Substitutions in a minibinder against a Pseudomonas response regulatory domain

The target is a response regulatory domain-containing protein from Pseudomonas.

Target sequence: MPYKCWRILIAEDQPYLRSRIEKSLKELGCRRLTTAQSFRELLGLTHYSHEPFEGFELMIINGELLAATGIDPVRFFLSNPQIRHGLIHDARRGQPKAETIYASQQRQLNLIRTLDRQSLDAVLVSLSA

Starting binder sequence: SNVFKLTEEQLRNALYAVKFFAKRGQVELALEAFKVLVEQGMKGLLDLIEKIDDEEFREKALEIYEDHERNQ

Folding the sequences together gives this model.
Amino acid sequence: MPYKCWRILIAEDQPYLRSRIEKSLKELGCRRLTTAQSFRELLGLTHYSHEPFEGFELMIINGELLAATGIDPVRFFLSNPQIRHGLIHDARRGQPKAETIYASQQRQLNLIRTLDRQSLDAVLVSLSA
Amino acid sequence: SNVFKLTEEQLRNALYAVKFFAKRGQVELALEAFKVLVEQGMKGLLDLIEKIDDEEFREKALEIYEDHERNQ
Repeated sequence: MPYKCWRILIAEDQPYLRSRIEKSLKELGCRRLTTAQSFRELLGLTHYSHEPFEGFELMIINGELLAATGIDPVRFFLSNPQIRHGLIHDARRGQPKAETIYASQQRQLNLIRTLDRQSLDAVLVSLSA
Repeated sequence: SNVFKLTEEQLRNALYAVKFFAKRGQVELALEAFKVLVEQGMKGLLDLIEKIDDEEFREKALEIYEDHERNQ
């Protein structure tokens, strides 16, 4: 499965949720996981070029991390040259099934209420097709 | 209207976003965060506008600030 080789960024400031997402991804065979524990750390990983230059195939982000800034999630995603695909989890706005809120030929942004292993697997499979 | 208060950390994140995105010429993202600072009643916003080295941001942010002041 191609997603097992993906570089995945987990933007999550709640340690409990961050650990659960990491564990679920590891159980699915994903090994290249990077975490951002704050908004500032997220910006440092996604809006700078690093040497060597590296991107992320998927960013998984807690919707509350963006909510306080007032920044539109789609515009934030589109401004983010280091990220191919995005998955927002947001208990207030999301649905039980992942919903695509932006798509182009090369990039998707999905929104879901909560993440568990099954929902992560479904999204990863869908993005890999 | 919505007067829900943000925490000090949340306001700091919004302030950081204004400076970060304005410095990179991403004016629309900077303005979205600036609106939050205005709505929350943060002090020193005119000084912030003057410090940011982006004319489009300064012009549009001042409009947002003045519109808010008129509707108080």

Nothing here has been measured; all structures and effects on binding are a model's predictions.

The starting sequence serves as the first baseline, the design to beat. In the binder's second helix, Glu32 lies against target Ile71 and Arg75, forms a salt bridge with Arg75 and hydrogen-bonds to the backbone of target Asp72. Is the Glu32→Lys design a stronger binder?

Prediction: No, it is expected to be weaker. The model cannot place it reliably on the target, probably because lysine brings a positive charge up against Arg75.

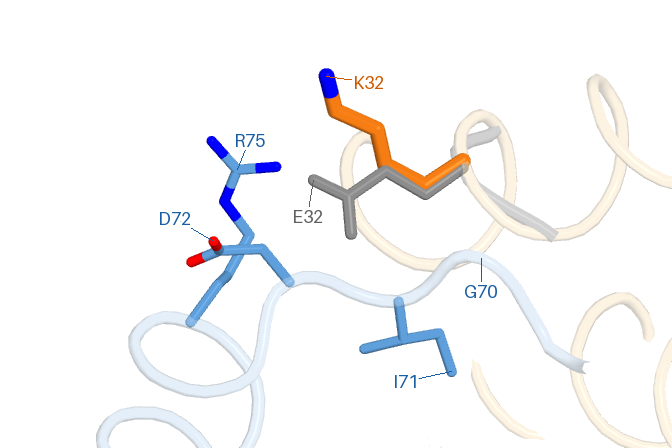
Glu32→Lys overlaid on the baseline pose, with the old side chain gray, the new one orange, and target Gly70, Ile71, Asp72 and Arg75 blue. Throughout, dashed lines are the polar contacts of just the one model drawn; the text goes by what most predictions agree on, which may be fewer bonds.

Phe20, in the binder's first helix, rests against target Leu43 and His47. Which direction does binding move with Phe20→Met?

Prediction: Downward, with no dependable bound arrangement. A flexible methionine may cover these residues less well than a flat ring does.

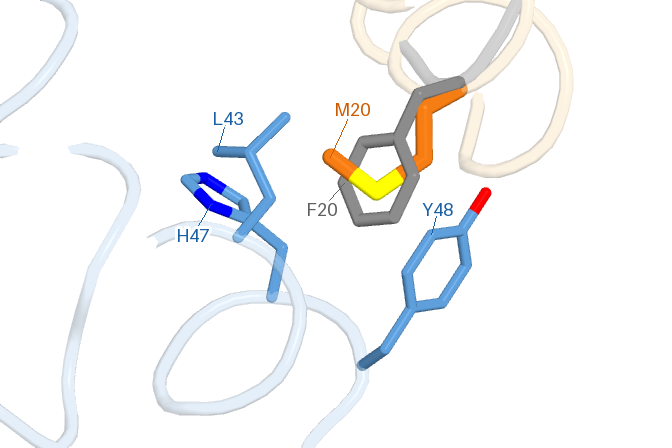
Phe20→Met beside target Leu43, His47 and Tyr48.

Leu29, in the binder's second helix, contacts target Ile71 and Arg75. Is binding better after Leu29→Phe, or not?

Prediction: Not better; about unchanged, so leucine stays. The ring keeps both contacts and reaches target Phe76 and Ser79, but binder Phe21, Glu28 and Glu32 lose touch with target Phe76, Arg75 and Ile71, respectively. Gains and losses seem to cancel.

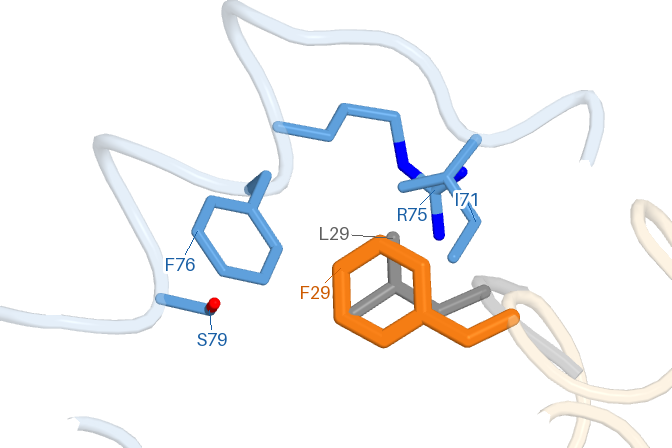
Leu29→Phe with target Ile71, Arg75, Phe76 and Ser79.

Gln10, in the binder's first helix, sits against target Ala68. How does Gln10→Leu rate as a modification?

Prediction: Very harmful to binding, most likely. No trustworthy complex emerges, and a branched, nonpolar side chain may suit this spot less well than glutamine's slender, polar one.

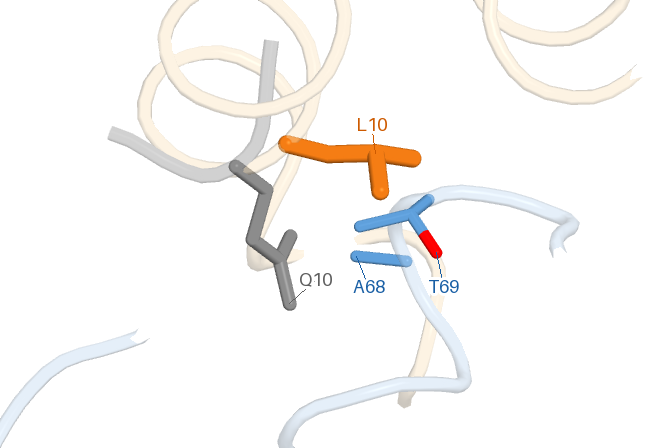
Gln10→Leu overlaid on the baseline pose, near target Ala68 and Thr69.

Phe4, in a loop near the binder's N terminus, has no lasting contact with the target. Is the Phe4→Arg design a stronger binder?

Prediction: Yes, it is modelled as stronger and becomes the baseline. Binder Phe20 gains a contact with target Tyr48, yet Arg4 itself lies near the like-charged target Arg92. Its own contacts do not explain the gain.

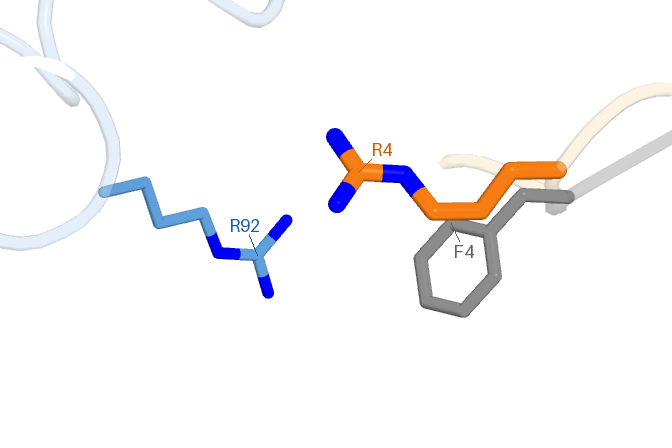
Phe4→Arg near target Arg92.

Glu9, in the binder's first helix, makes no consistent target contact. Which direction does binding move with Glu9→Ser?

Prediction: Downward. Serine finds no steady partner either, so the contacts leave this loss unexplained.

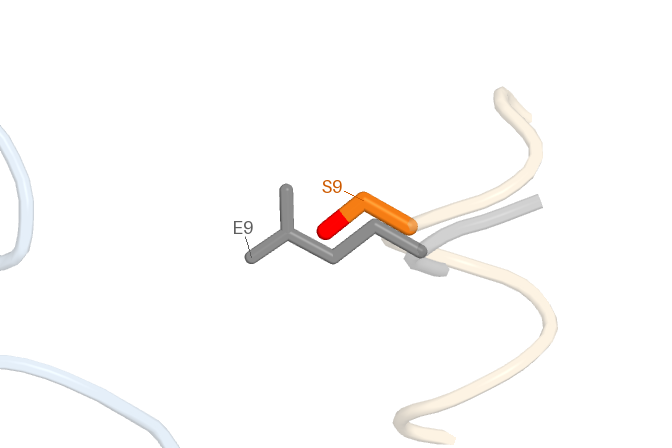
Glu9→Ser, with no target residue near enough to be drawn.

Binder Arg4 lies near target Arg92, while Ala33, in the binder's second helix, grazes target Thr69. Is binding better after Arg4→Ala with Ala33→Asp, or not?

Prediction: Not better. It is computed to be far worse, and the binder's placement is uncertain. Aspartate may force a charge into a tight space, but either substitution could contribute.

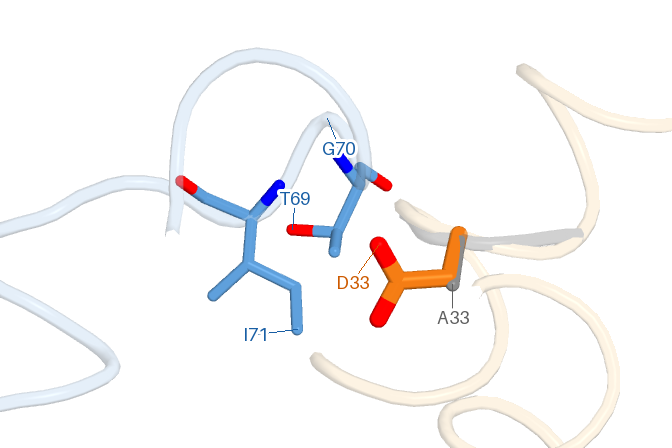
Ala33→Asp overlaid on the baseline pose, by target Thr69, Gly70 and Ile71.

Binder Ala33 still makes its light contact with target Thr69. How does Ala33→Val, made alone, rate as a modification?

Prediction: Very harmful to binding, most likely. The model settles on no reliable complex, suggesting too little room for a branched side chain. Valine is also less suited to a helix than alanine.

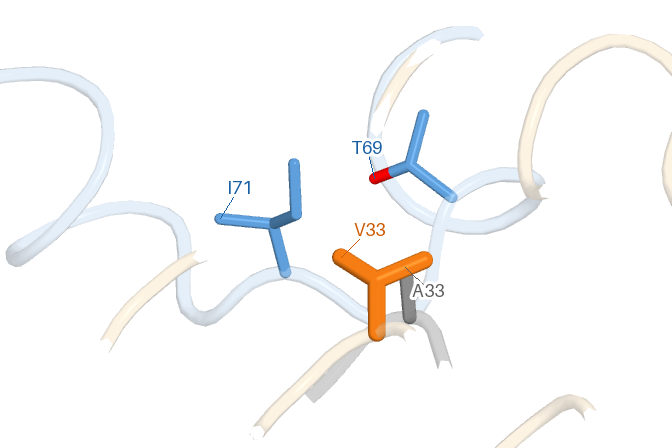
Ala33→Val beside target Thr69 and Ile71.

Arg24, in the binder's first helix, leans on target His47 and hydrogen-bonds to its backbone. Is the Arg24→Ser design a stronger binder?

Prediction: No, it is expected to be weaker. Serine keeps neither interaction, presumably because it is too short to reach.

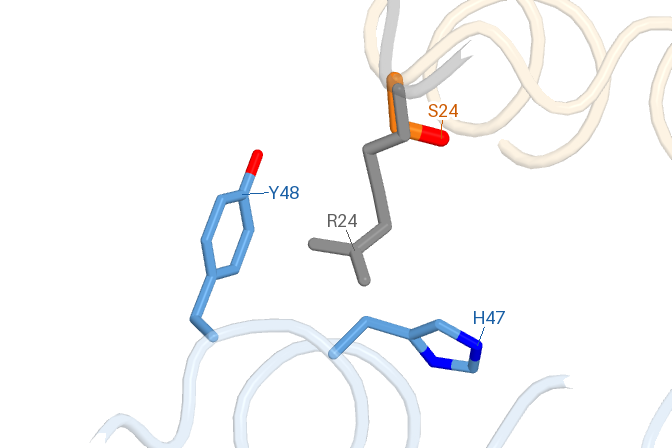
Arg24→Ser with target His47 and Tyr48.

In the binder's first helix, Arg12 has no regular target partner, and Asn13 touches target Phe39. Which direction does binding move with Arg12→Glu and Asn13→Asp together?

Prediction: Upward, and both enter the baseline. Glu12 has no steady contact, Asp13 still touches Phe39, and binder Phe20 loses target Tyr48. The contacts offer no clear explanation, though a more negative helix may suit nearby target Arg40. Neither substitution can be credited alone.

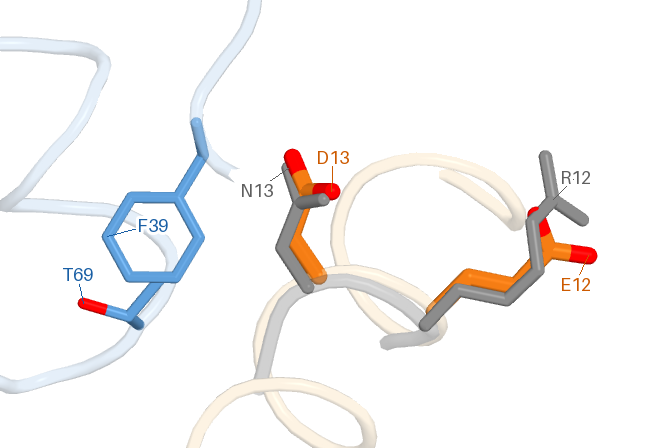
Arg12→Glu and Asn13→Asp with target Phe39 and Thr69.

Phe21, in the binder's first helix, nestles among target Leu43, His47, Ile71 and Phe76. Is binding better after Phe21→Tyr, or not?

Prediction: Better, yes, by a large computed margin, and tyrosine joins the baseline. Tyr21 retains only Ile71, with which binder Leu29 also picks up a contact. The added hydroxyl may change how the ring sits, but the contacts do not account for so large a gain.

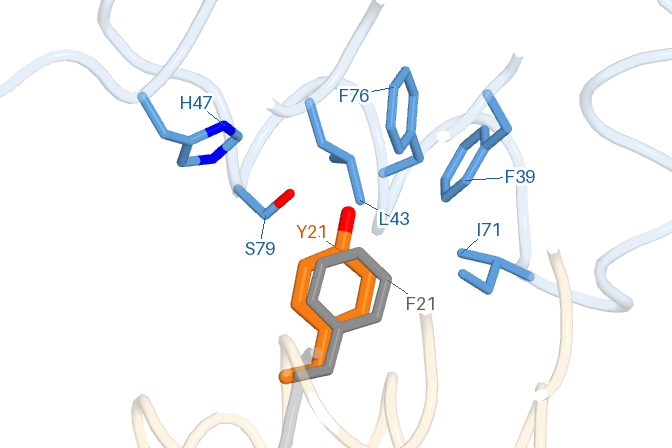
Phe21→Tyr among target Phe39, Leu43, His47, Ile71, Phe76 and Ser79.

Binder Ala33 now brushes target Thr69 and Ile71. How does Ala33→His rate as a modification?

Prediction: Very harmful to binding, most likely, with no convincing bound structure. As with valine, the likely trouble is extra bulk where the binder's helix passes close to the target.

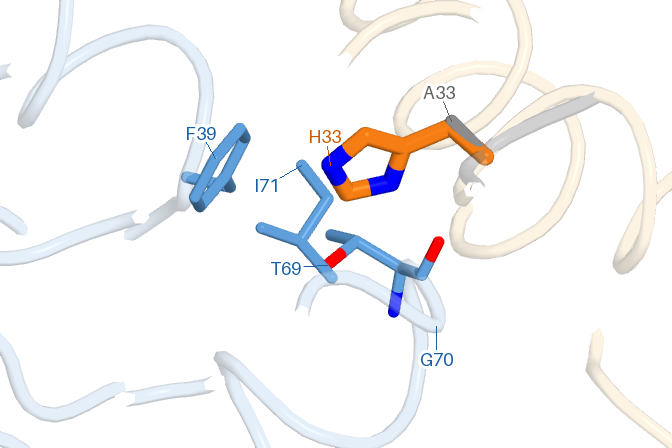
Ala33→His overlaid on the baseline pose, with target Phe39, Thr69, Gly70 and Ile71.

Binder Asp13 lies against target Phe39. Is the Asp13→Met design a stronger binder?

Prediction: No, it is modelled as much weaker. Methionine keeps Phe39 and adds target Leu65 and Thr69, but binder Leu6 loses target Ala68 and binder Glu28 loses target Arg75. The added packing apparently cannot make up for these losses and the missing negative charge.

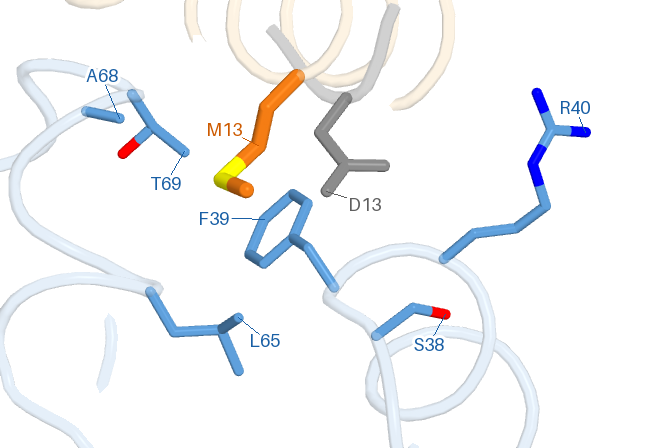
Asp13→Met with target Ser38, Phe39, Arg40, Leu65, Ala68 and Thr69.

Binder Asp13 contacts target Phe39, and Gln26, in the loop after the binder's first helix, just reaches target Ser79. Which direction does binding move with Asp13→Asn plus Gln26→Asn?

Prediction: Sharply downward. Both new residues keep the old contacts, which therefore do not explain the drop. Losing a negative charge near target Arg40 is a plausible cause, although the loop substitution may matter too.

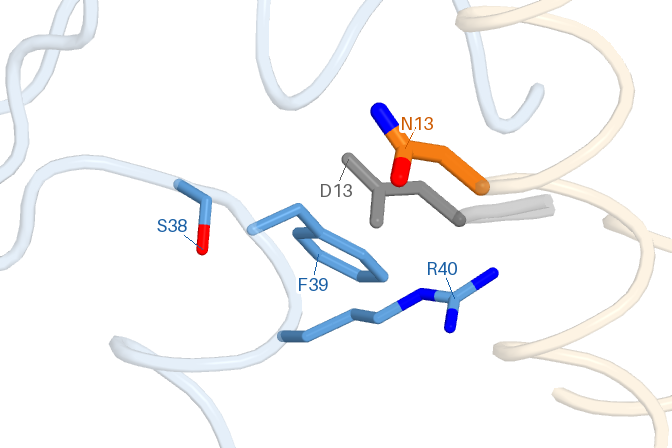
Asp13→Asn beside target Ser38, Phe39 and Arg40.

Binder Arg4 now rests against target Arg92, despite their matching charges. Is binding better after Arg4→Gln, or not?

Prediction: Not better; essentially unchanged, and arginine stays. Glutamine only skims Arg92. A positive charge seems unnecessary here, so the earlier gain may have come from replacing phenylalanine with something polar.

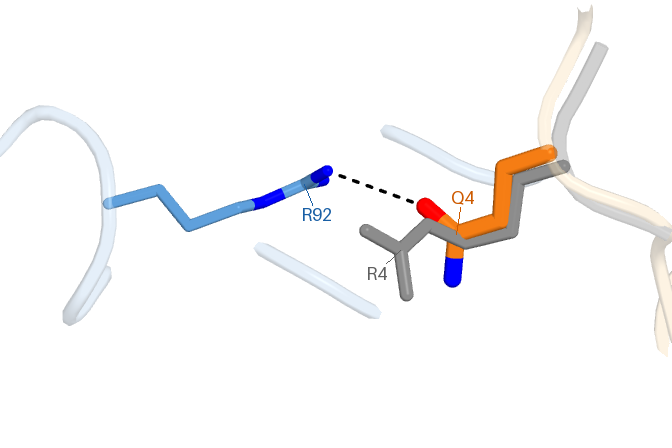
Arg4→Gln near target Arg92.

Binder Glu32 still contacts target Ile71, the Asp72 backbone and its salt-bridge partner Arg75. Further along that binder helix, Val36 lightly touches target Ala68, Thr69 and Gly70. How does Glu32→Met with Val36→Ala rate as a modification?

Prediction: Neutral for binding, most likely, so the baseline holds. Met32 lies against Ile71, Asp72 and Arg75 without the polar bonds, Ala36 grazes Thr69 and Gly70, and binder Leu29 loses Ile71. The salt bridge appears dispensable in this pairing, which fits the idea that lysine suffers from repulsion.

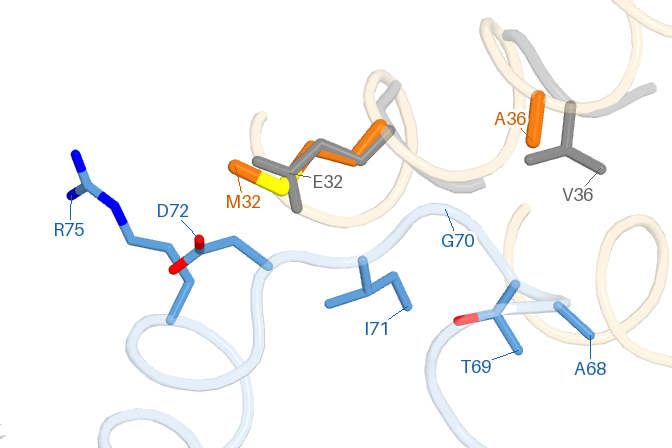
Glu32→Met and Val36→Ala with target Ala68, Thr69, Gly70, Ile71, Asp72 and Arg75.

Binder Arg24 continues to lean on target His47. Is the Arg24→Gly design a stronger binder?

Prediction: No, it is expected to be far weaker. Like serine, glycine holds no target contact, and its flexibility may also loosen the binder's first helix.

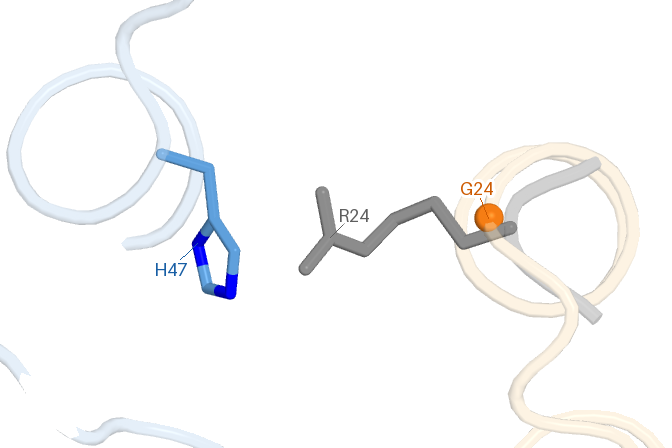
Arg24→Gly beside target His47.

In the binder's first helix, Asp13 touches target Phe39, and Tyr16 covers target Arg40 and Leu43. Which direction does binding move with Asp13→Glu and Tyr16→Trp?

Prediction: Downward. Glu13 trades its packing for hydrogen bonds to the backbone of Phe39 and Arg40, while Trp16 keeps tyrosine's partners. Binder Tyr21 gains target Leu43, and binder Leu29 loses target Ile71. The larger side chains may shift the fit, but their effects cannot be separated.

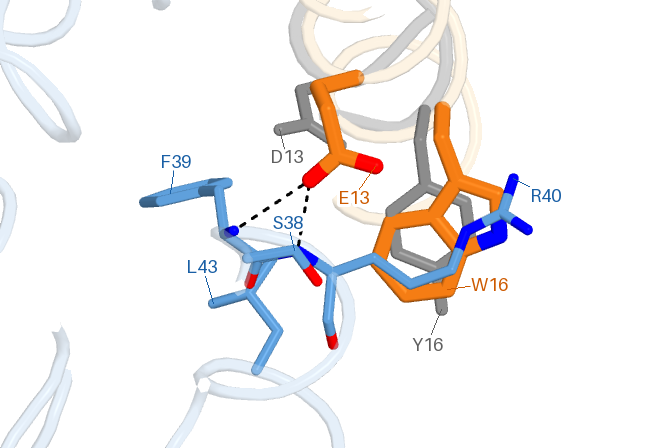
Asp13→Glu and Tyr16→Trp with target Ser38, Phe39, Arg40 and Leu43.

Binder Glu9 still lacks a steady target contact in the present baseline. Is binding better after Glu9→Ser, or not?

Prediction: Better, yes, and this design becomes the baseline. Ser9 hydrogen-bonds to target Arg40, while binder Asp13 gains packing against Arg40 and a hydrogen bond to the backbone of target Phe39. The same substitution is unfavorable in the earlier setting, before binder Glu12, Asp13 and Tyr21 arrive. Perhaps the neighboring acids now make Glu9's charge redundant.

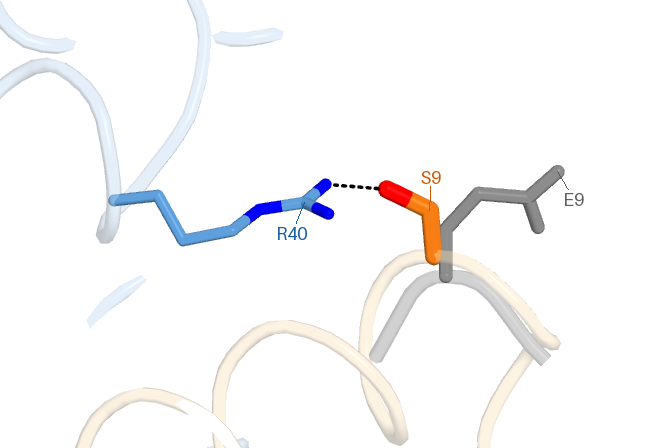
Glu9→Ser beside target Arg40.

The best design overall carries Phe4→Arg, Glu9→Ser, Arg12→Glu, Asn13→Asp and Phe21→Tyr. It is predicted to bind far better than the start, with a confidently modelled interface.

Final binder sequence: SNVRKLTESQLEDALYAVKFYAKRGQVELALEAFKVLVEQGMKGLLDLIEKIDDEEFREKALEIYEDHERNQ

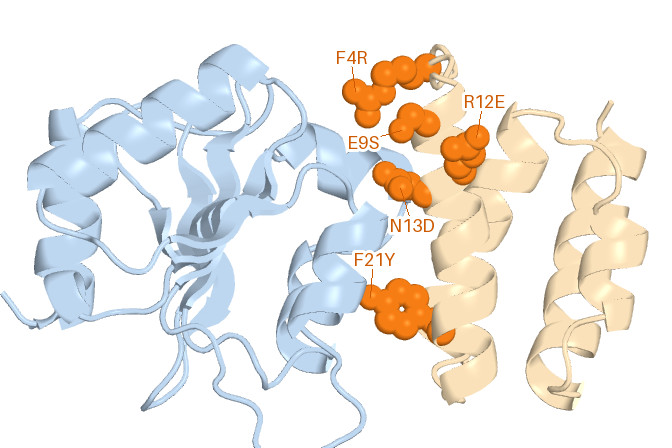
The whole final complex, with the target pale blue, the binder pale orange and the side chains that differ from the start as orange spheres.

The predictions favor a binder that surrounds target Arg40 with acidic and polar groups. In the final model, binder Ser9 hydrogen-bonds to it, binder Glu12 and Asp13 form salt bridges with it, and Asp13 also bonds to the backbone of target Phe39 and Arg40. Serine's benefit depends on the rest of the sequence.

Further along the binder's first helix, they favor aromatic rings: Tyr16 against target Arg40 and Leu43, Phe20 against target Leu43 and His47, and especially Tyr21 against target Ile71. Binder Arg24 supplies the length to reach His47, while binder Leu6 and Gln10 cover target Ala68. In the second helix, binder Glu28, Leu29 and Glu32 gather around target Arg75. Binder position 32 accepts methionine, at least alongside Ala36, position 33 fares best as alanine, and position 4 takes arginine or glutamine about equally.

The predictions disfavor a positive charge at binder position 32, added bulk at 33, leucine at 10, methionine at 13 or 20, and short residues at 24. Extra contacts alone are a poor guide to stronger predicted binding.